# Designing a minibinder against a nucleotidyltransferase family protein

The target was a nucleotidyltransferase family protein, or possibly a single domain of one.

Target sequence: MLKTAILLVGGKALRLRPYTENIPKCMVEVNGRPLIEWIFEWLKENGIRNIILGVAYKKEVIMNYLGDGSKLGLNIKYNDHSAATGTGEAIRLAIENCQVNDENFIAMNGDELSDISLKNLLRFHLEHEGLATMVTAPLRSQFGVVEIDENHTVTNFKEKPVINNKFVNAGIYIFNRGIKEYLPEKGRLEETTFVNLAKEGKLKSFKYFGFWNTLNTSKDLENMKKSVENLKI

Starting minibinder: MKFEFELKKESKTFYDLYAKRFNDNGEFESENSTQASTEDTEDGSLESAVKKMVEQYANILKERGVNVSPEEILKQYKEQFQ

This is the structural model for those sequences.
Amino acid sequence: MLKTAILLVGGKALRLRPYTENIPKCMVEVNGRPLIEWIFEWLKENGIRNIILGVAYKKEVIMNYLGDGSKLGLNIKYNDHSAATGTGEAIRLAIENCQVNDENFIAMNGDELSDISLKNLLRFHLEHEGLATMVTAPLRSQFGVVEIDENHTVTNFKEKPVINNKFVNAGIYIFNRGIKEYLPEKGRLEETTFVNLAKEGKLKSFKYFGFWNTLNTSKDLENMKKSVENLKI
Amino acid sequence: MKFEFELKKESKTFYDLYAKRFNDNGEFESENSTQASTEDTEDGSLESAVKKMVEQYANILKERGVNVSPEEILKQYKEQFQ
């Protein structure tokens, strides 16, 4: 059973300025509601009430707004990782400082919105012998993709296509408590923990083909606005 | 176009469907994989899970500009495993 989620919400979103000049990214409003609250509704619908927020940039804004989470039906703890050098260190500090003792728990970036069934995600996680499940989504090119022959002729062009058999890290994970052995003193999950888990066959991919969106740009915000209109959370 | 499939049981309830796609000249064009759980179907059957994975695959192909129905893909799947 999943009871705890660690959300990293300390990121600066320079490509979302001026929206983020005075607020952290997770507080940007999507259809009149902070992004973080949409994520909370998804977590609550899946039975998750214990939230650990890894905070840094403009932490006072989020802490003043959310408090201890009781108004939202949550229990929120905060871990300040302003001095952390990346996601791996931030997760390790959150586990240590907030005493996460769960056998399995959610870890995620605080800018990922999805309609994933956490019941299905947990079933997948419990049915394999790895230490971590990573949600993955089909890779979509940011640019037009061309095919070119030996005479430098463009023989095919597709605008921003899904790239065949490539999947991207969706920034949503289930970690077994054994992950502690793989979390770095410093650095990012992507450069340390995930590389080592992959080498050992302990990182498993839950391939998701439904709604998942991350907030990095103004275009992402517009896409999220459209997507949440269709959600029933 | 033609497809070749491999269905792998990954766990108690989860399956991966690997599909290779070939053009009309028999030349390999792409490979993709999709995933579903039998528990995420209304009847708990492998047949229903395969239908879900075929639909996921058809949507991937549609986004690539490859026009093929889920029904045609499923037909070829069934023919391979008859």

The site on the target combined a helical stretch bearing N120, R123, F124 and E127, a strand bearing F206 and K207, and loops presenting R140, V162, N164, N165 and F209. The binder had 82 residues, so any higher number below belongs to the target.

All structures and outcomes here were computed, and none was tested in the laboratory. Each mutant was made from, and compared with, the incumbent, meaning the best design up to that point.

## 1. Q35G/I60V

Q35G/I60V was predicted to be very damaging. Q35, on binder strand 3, had rested against target F124 and K207 and hydrogen-bonded to the K207 backbone, while I60, on helix 1, had touched target F209. The mutant could not be placed reliably on the target. Both mutations trimmed interface side chains, so neither could be blamed alone. The starting design remained the incumbent.

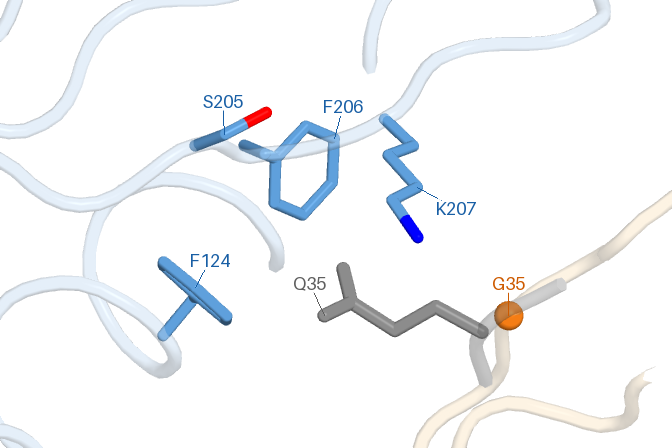
Q35G beside target F124, F206 and K207, with the old side chain in gray, the new residue in orange and target residues in blue. Throughout, dashed lines are the polar contacts of just the one model drawn; the description keeps to bonds found in a majority of the models.

## 2. R64M

With R64M, predicted affinity rose, and the mutant became the incumbent. On helix 1, arginine had leaned on target V162 and hydrogen-bonded to its backbone. Methionine gave up the bond but kept the packing, suggesting that an uncharged side chain sat more comfortably beside this valine.

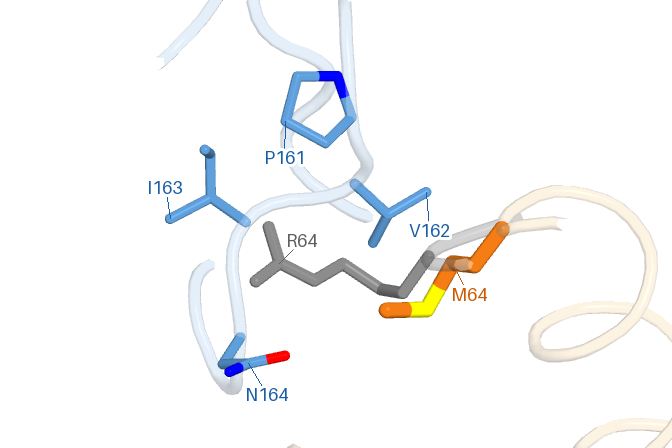
R64M next to target P161, V162, I163 and N164.

## 3. Q35M

Q35M was predicted to boost binding and was carried forward. In the incumbent, glutamine had offered only its hydrogen bond to the target K207 backbone. Methionine instead nestled against F124, F206 and K207, and binder S33 gained a backbone hydrogen bond to target N165. A flexible, nonpolar chain plausibly suited the aromatic rings and the hydrocarbon stem of the lysine.

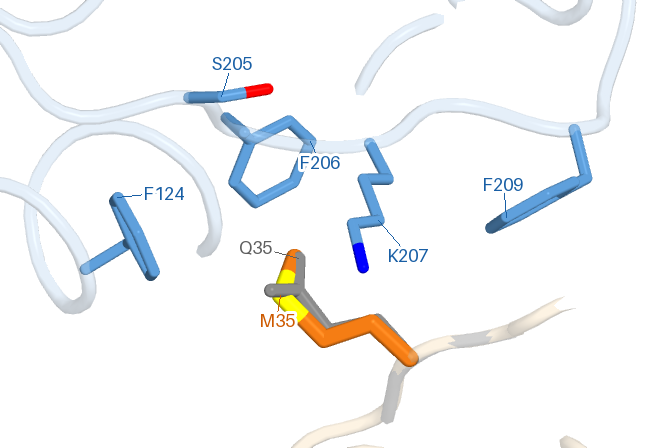
Q35M among target F124, F206, K207 and F209.

## 4. F14Q

Predicted affinity fell sharply with F14Q, which was discarded. F14, on strand 2, had lain against target N120, R123, F124, E127 and F206, bridging helix and strand. With glutamine, no dependable binding mode emerged, probably because a narrow polar chain could not replace the broad face of the ring.

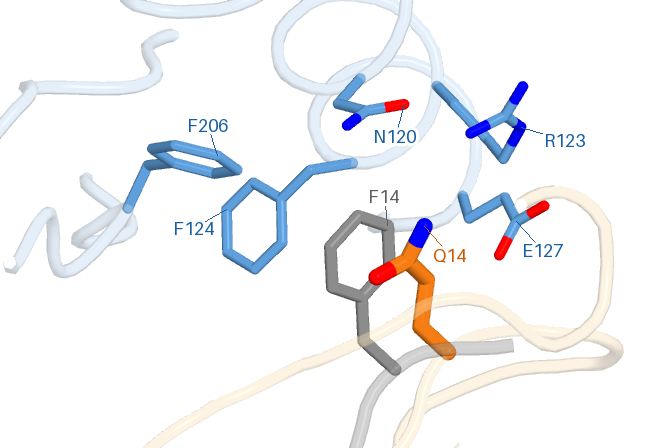
F14Q with target N120, R123, F124, E127 and F206.

## 5. S11M

S11M was predicted to be very harmful and was dropped. This loop serine had touched target E127 and hydrogen-bonded to it. Methionine reached F124, E127 and H128 but lost the bond. Wider contact apparently made a poor substitute for a small hydroxyl group beside the carboxylate.

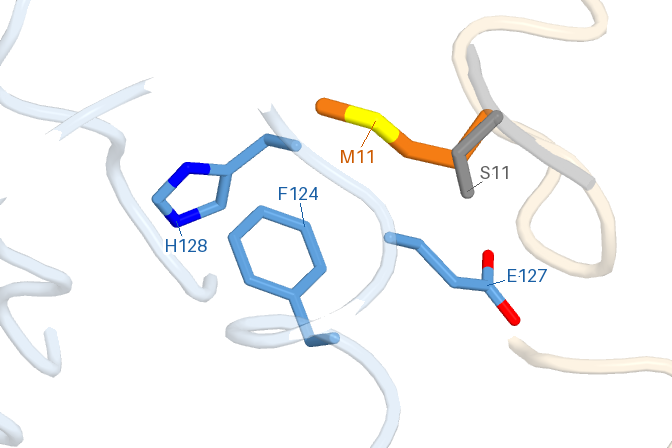
S11M near target F124, E127 and H128.

## 6. E63A

E63A was predicted to diminish binding, so the incumbent stood. E63, on helix 1, had formed a salt bridge with target R140 and lain against R140 and V162. Alanine only grazed R140, and the backbone hydrogen bond from binder S33 to target N165 also disappeared. Losing the charge pair was a likely cause.

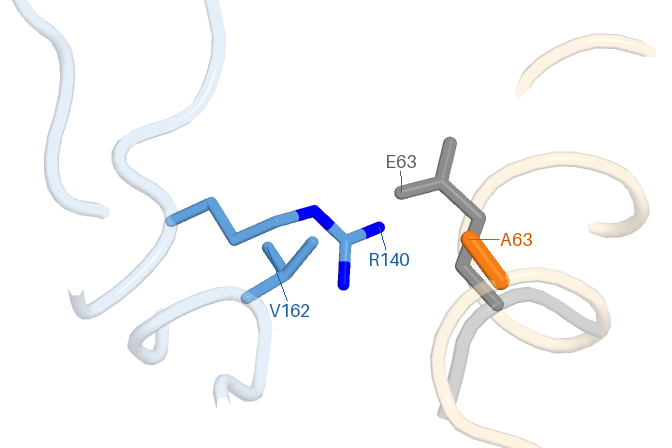
E63A facing target R140 and V162.

## 7. E63R

Predicted affinity fell with E63R, and glutamate was retained. Reversing the charge replaced the salt bridge with a positive group close to target R140, and binder S33 again lost its backbone bond to N165. Together with the alanine result, this pointed to a preference for an acid here.

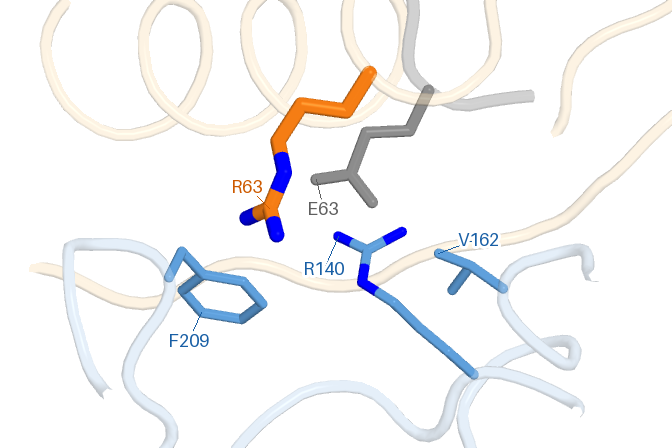
E63R alongside target R140, V162 and F209.

## 8. F14L

F14L was predicted to be severely damaging and was set aside. Where phenylalanine had settled against the target helix and F206, leucine left the binder without a trustworthy placement. Since leucine is also hydrophobic, the size or flatness of the ring seemed to matter.

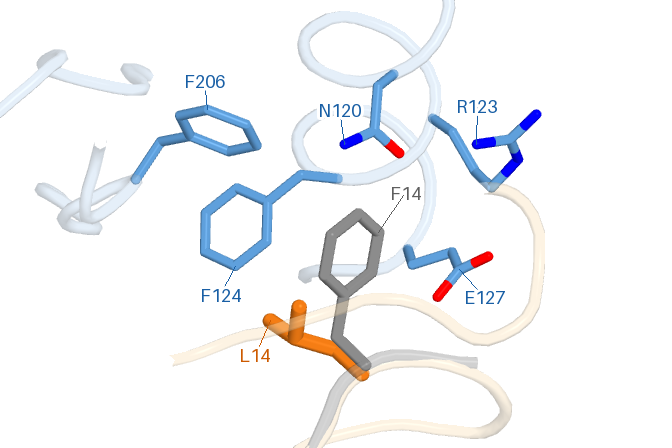
F14L, laid onto the earlier design's pose, with target N120, R123, F124, E127 and F206.

## 9. E39A/M64N

E39A/M64N was predicted to be advantageous, and both mutations entered the incumbent. N64 touched target P161 as well as V162 and restored the hydrogen bond to the V162 backbone, this time without a charge. In a binder loop, A39 stayed against target R123, as glutamate had. Elsewhere, binder S30 and N32 gained contact with target N164, including a hydrogen bond from N32, while binder E31 lost a backbone-to-backbone bond with N165. The new contacts made M64N an appealing explanation, but no mutant isolated it.

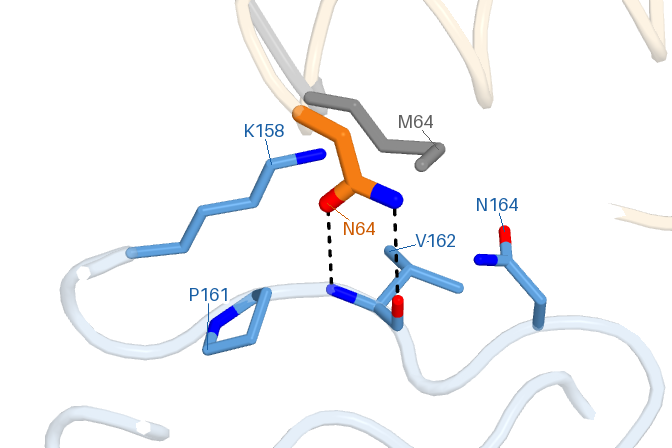
M64N with target K158, P161, V162 and N164.

## 10. S30T/N32T

S30T/N32T was predicted to be harmful and was not kept. Both positions lay on strand 3, facing target N164. T30 still touched it, while T32 kept the hydrogen bond but lost the packing of asparagine. Branched threonines may have fitted less snugly, though their separate effects were unknown.

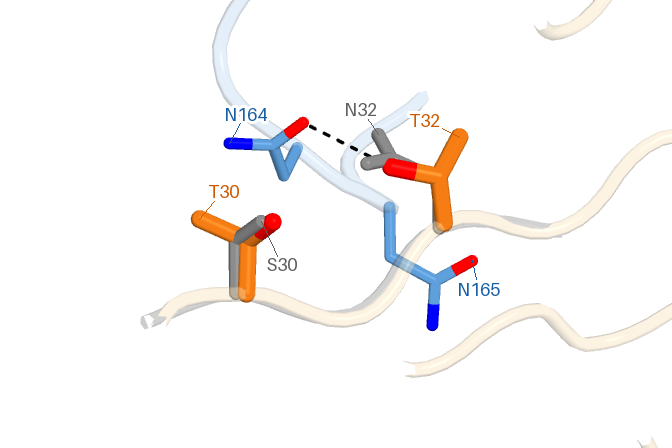
S30T and N32T opposite target N164 and N165.

## 11. I60Y

With I60Y, predicted affinity fell, leaving the incumbent in place. Isoleucine had rested against target V162 and F209. Tyrosine kept both, reached P138 and hydrogen-bonded to the I163 backbone, while binder E63 lost contact with V162. The larger ring may have disturbed its neighbors, but the contacts gave no clear explanation.

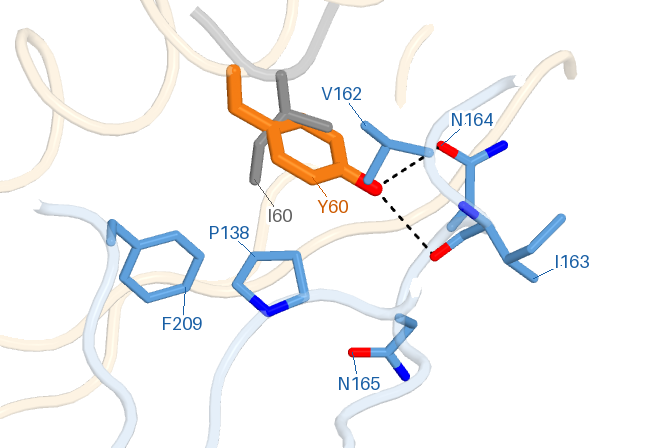
I60Y amid target P138, V162, I163 and F209.

## 12. M35Y

M35Y was predicted to diminish binding greatly and was rejected. Tyrosine met the same target residues as methionine, F124, F206 and K207, so the contacts did not account for the drop. One possibility was that a bulky, rigid ring could not adapt to the available space.

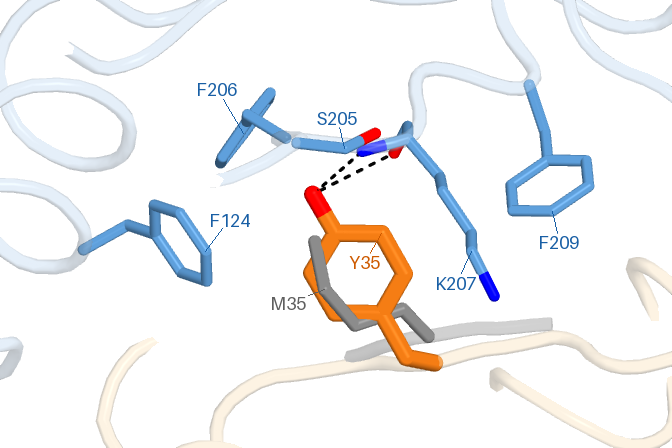
M35Y against target F124, F206, K207 and F209.

## 13. N32D/A39F

N32D/A39F was predicted to be tolerated, with no clear gain, and the incumbent stayed. D32 preserved the packing and hydrogen bond with target N164 and added a bond to the N165 backbone. F39 touched target R123, as alanine had, and binder I60 lost contact with V162. The mutations may each have been neutral, or may have offset one another.

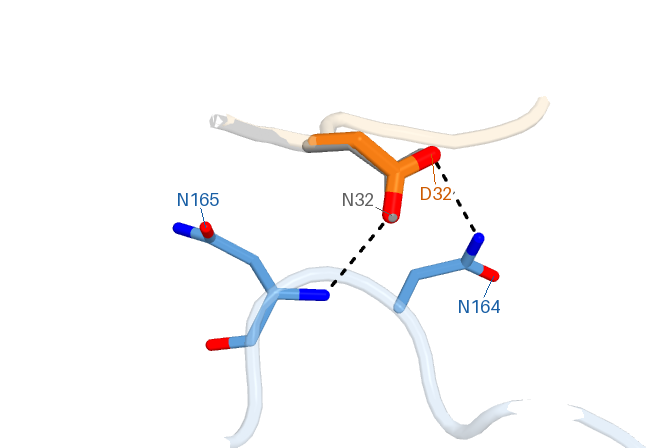
N32D beside target N164 and N165.

## 14. S11K

Predicted affinity fell steeply with S11K, so serine was kept. Lysine touched target E127 and H128, but it lost the serine's hydrogen bond and formed no salt bridge. New backbone-mediated bonds, from binder K12 to E127 and from binder N32 to N165, did not compensate. As with methionine, a long chain seemed ill-suited here, even with a charge opposite to that of E127.

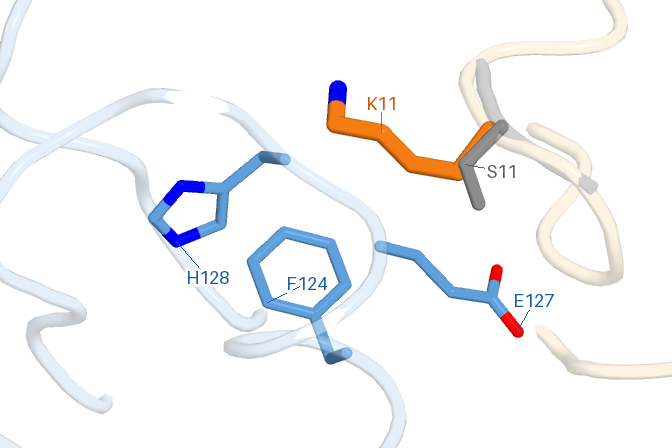
S11K next to target F124, E127 and H128.

## 15. A39M

A39M was predicted to be harmless but offered no advantage and was not adopted. Methionine touched target R123, just as glutamate, alanine and phenylalanine had. This loop position appeared fairly indifferent to side-chain size.

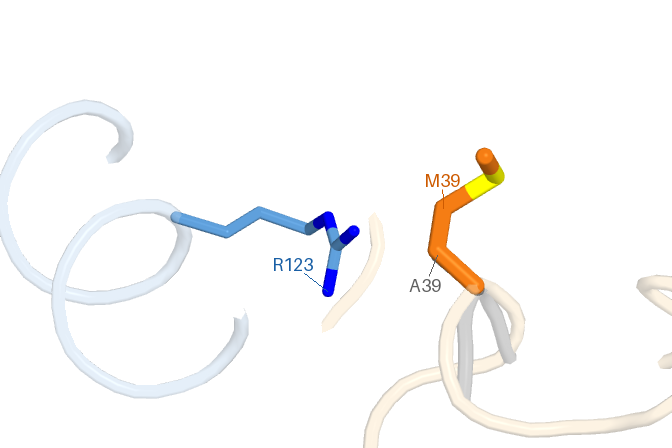
A39M with target R123.

## 16. T34F/M35I

T34F/M35I left predicted affinity about level, and the incumbent was retained. On strand 3, F34 met target F209, as threonine had. I35 kept F124 but lost F206 and K207, while binder I60 gained contact with target P138. The added ring might have made up for the shorter reach of isoleucine, but neither mutation was tried alone.

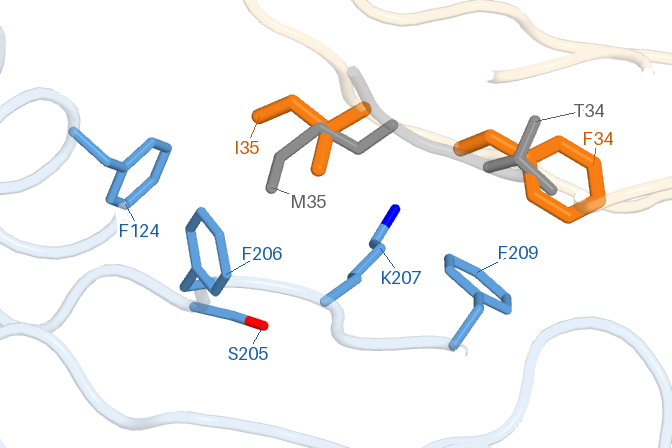
T34F and M35I near target F124, F206, K207 and F209.

## 17. F14H

F14H was predicted to be damaging, and phenylalanine stayed. Histidine remained against target R123 and F124 and hydrogen-bonded to N120 and E127, but lost F206. Binder T13 gained contact with R123, while binder S30 lost N164. The penalty was smaller than with glutamine or leucine, suggesting that a flat, polar ring did part of the job of phenylalanine.

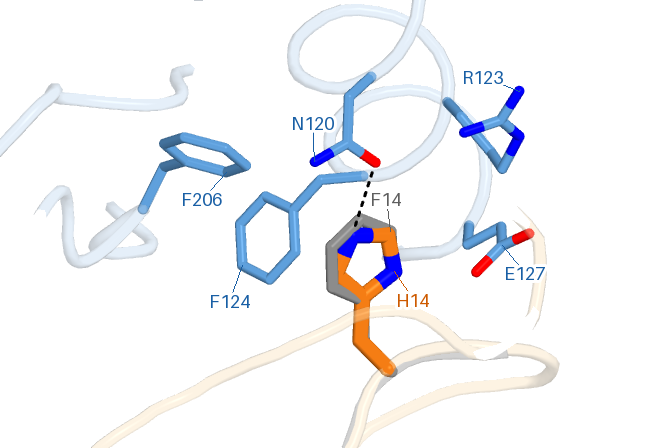
F14H among target N120, R123, F124, E127 and F206.

## The final design

The best design overall was mutant 9, which carried Q35M/E39A/R64N relative to the start. It was predicted to bind far better than the starting design, and its interface was modelled with confidence.

Final sequence: MKFEFELKKESKTFYDLYAKRFNDNGEFESENSTMASTADTEDGSLESAVKKMVEQYANILKENGVNVSPEEILKQYKEQFQ

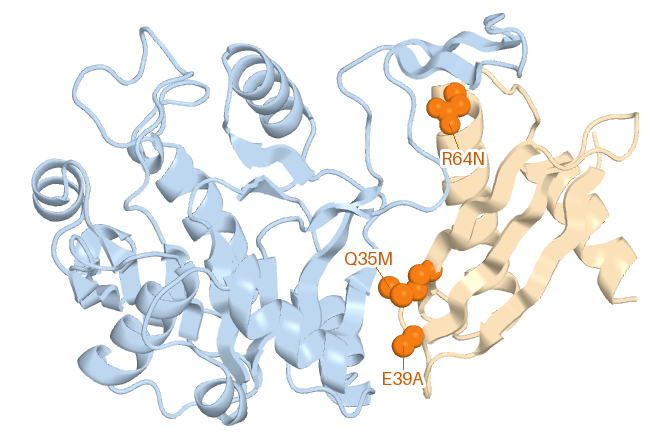
The whole final complex, with the target in pale blue, the binder in pale orange and side chains that differ from the start as orange spheres.

## What this target wants from a binder

The predictions favored a nonpolar center against target F124 and F206, supplied by phenylalanine at binder position 14 and flexible methionine at 35. Around it, they favored a small hydrogen-bonding serine at 11 for target E127, glutamate at 63 for R140, and isoleucine at 60 for V162 and F209. Uncharged residues fared best at 64, where asparagine reached the V162 backbone, although its benefit was seen only together with E39A. Binder S30 and N32 suited target N164, and position 39 accepted nonpolar side chains of varied size.

The changes to avoid, by these predictions, were replacing F14, even with leucine or histidine, putting a long chain at 11, removing or reversing the charge at 63, and placing tyrosine at 35 or 60. The pairs Q35G/I60V and S30T/N32T were also disfavored. Reaching more target residues was not enough: the favored side chains appeared to match their surroundings in shape, size and charge.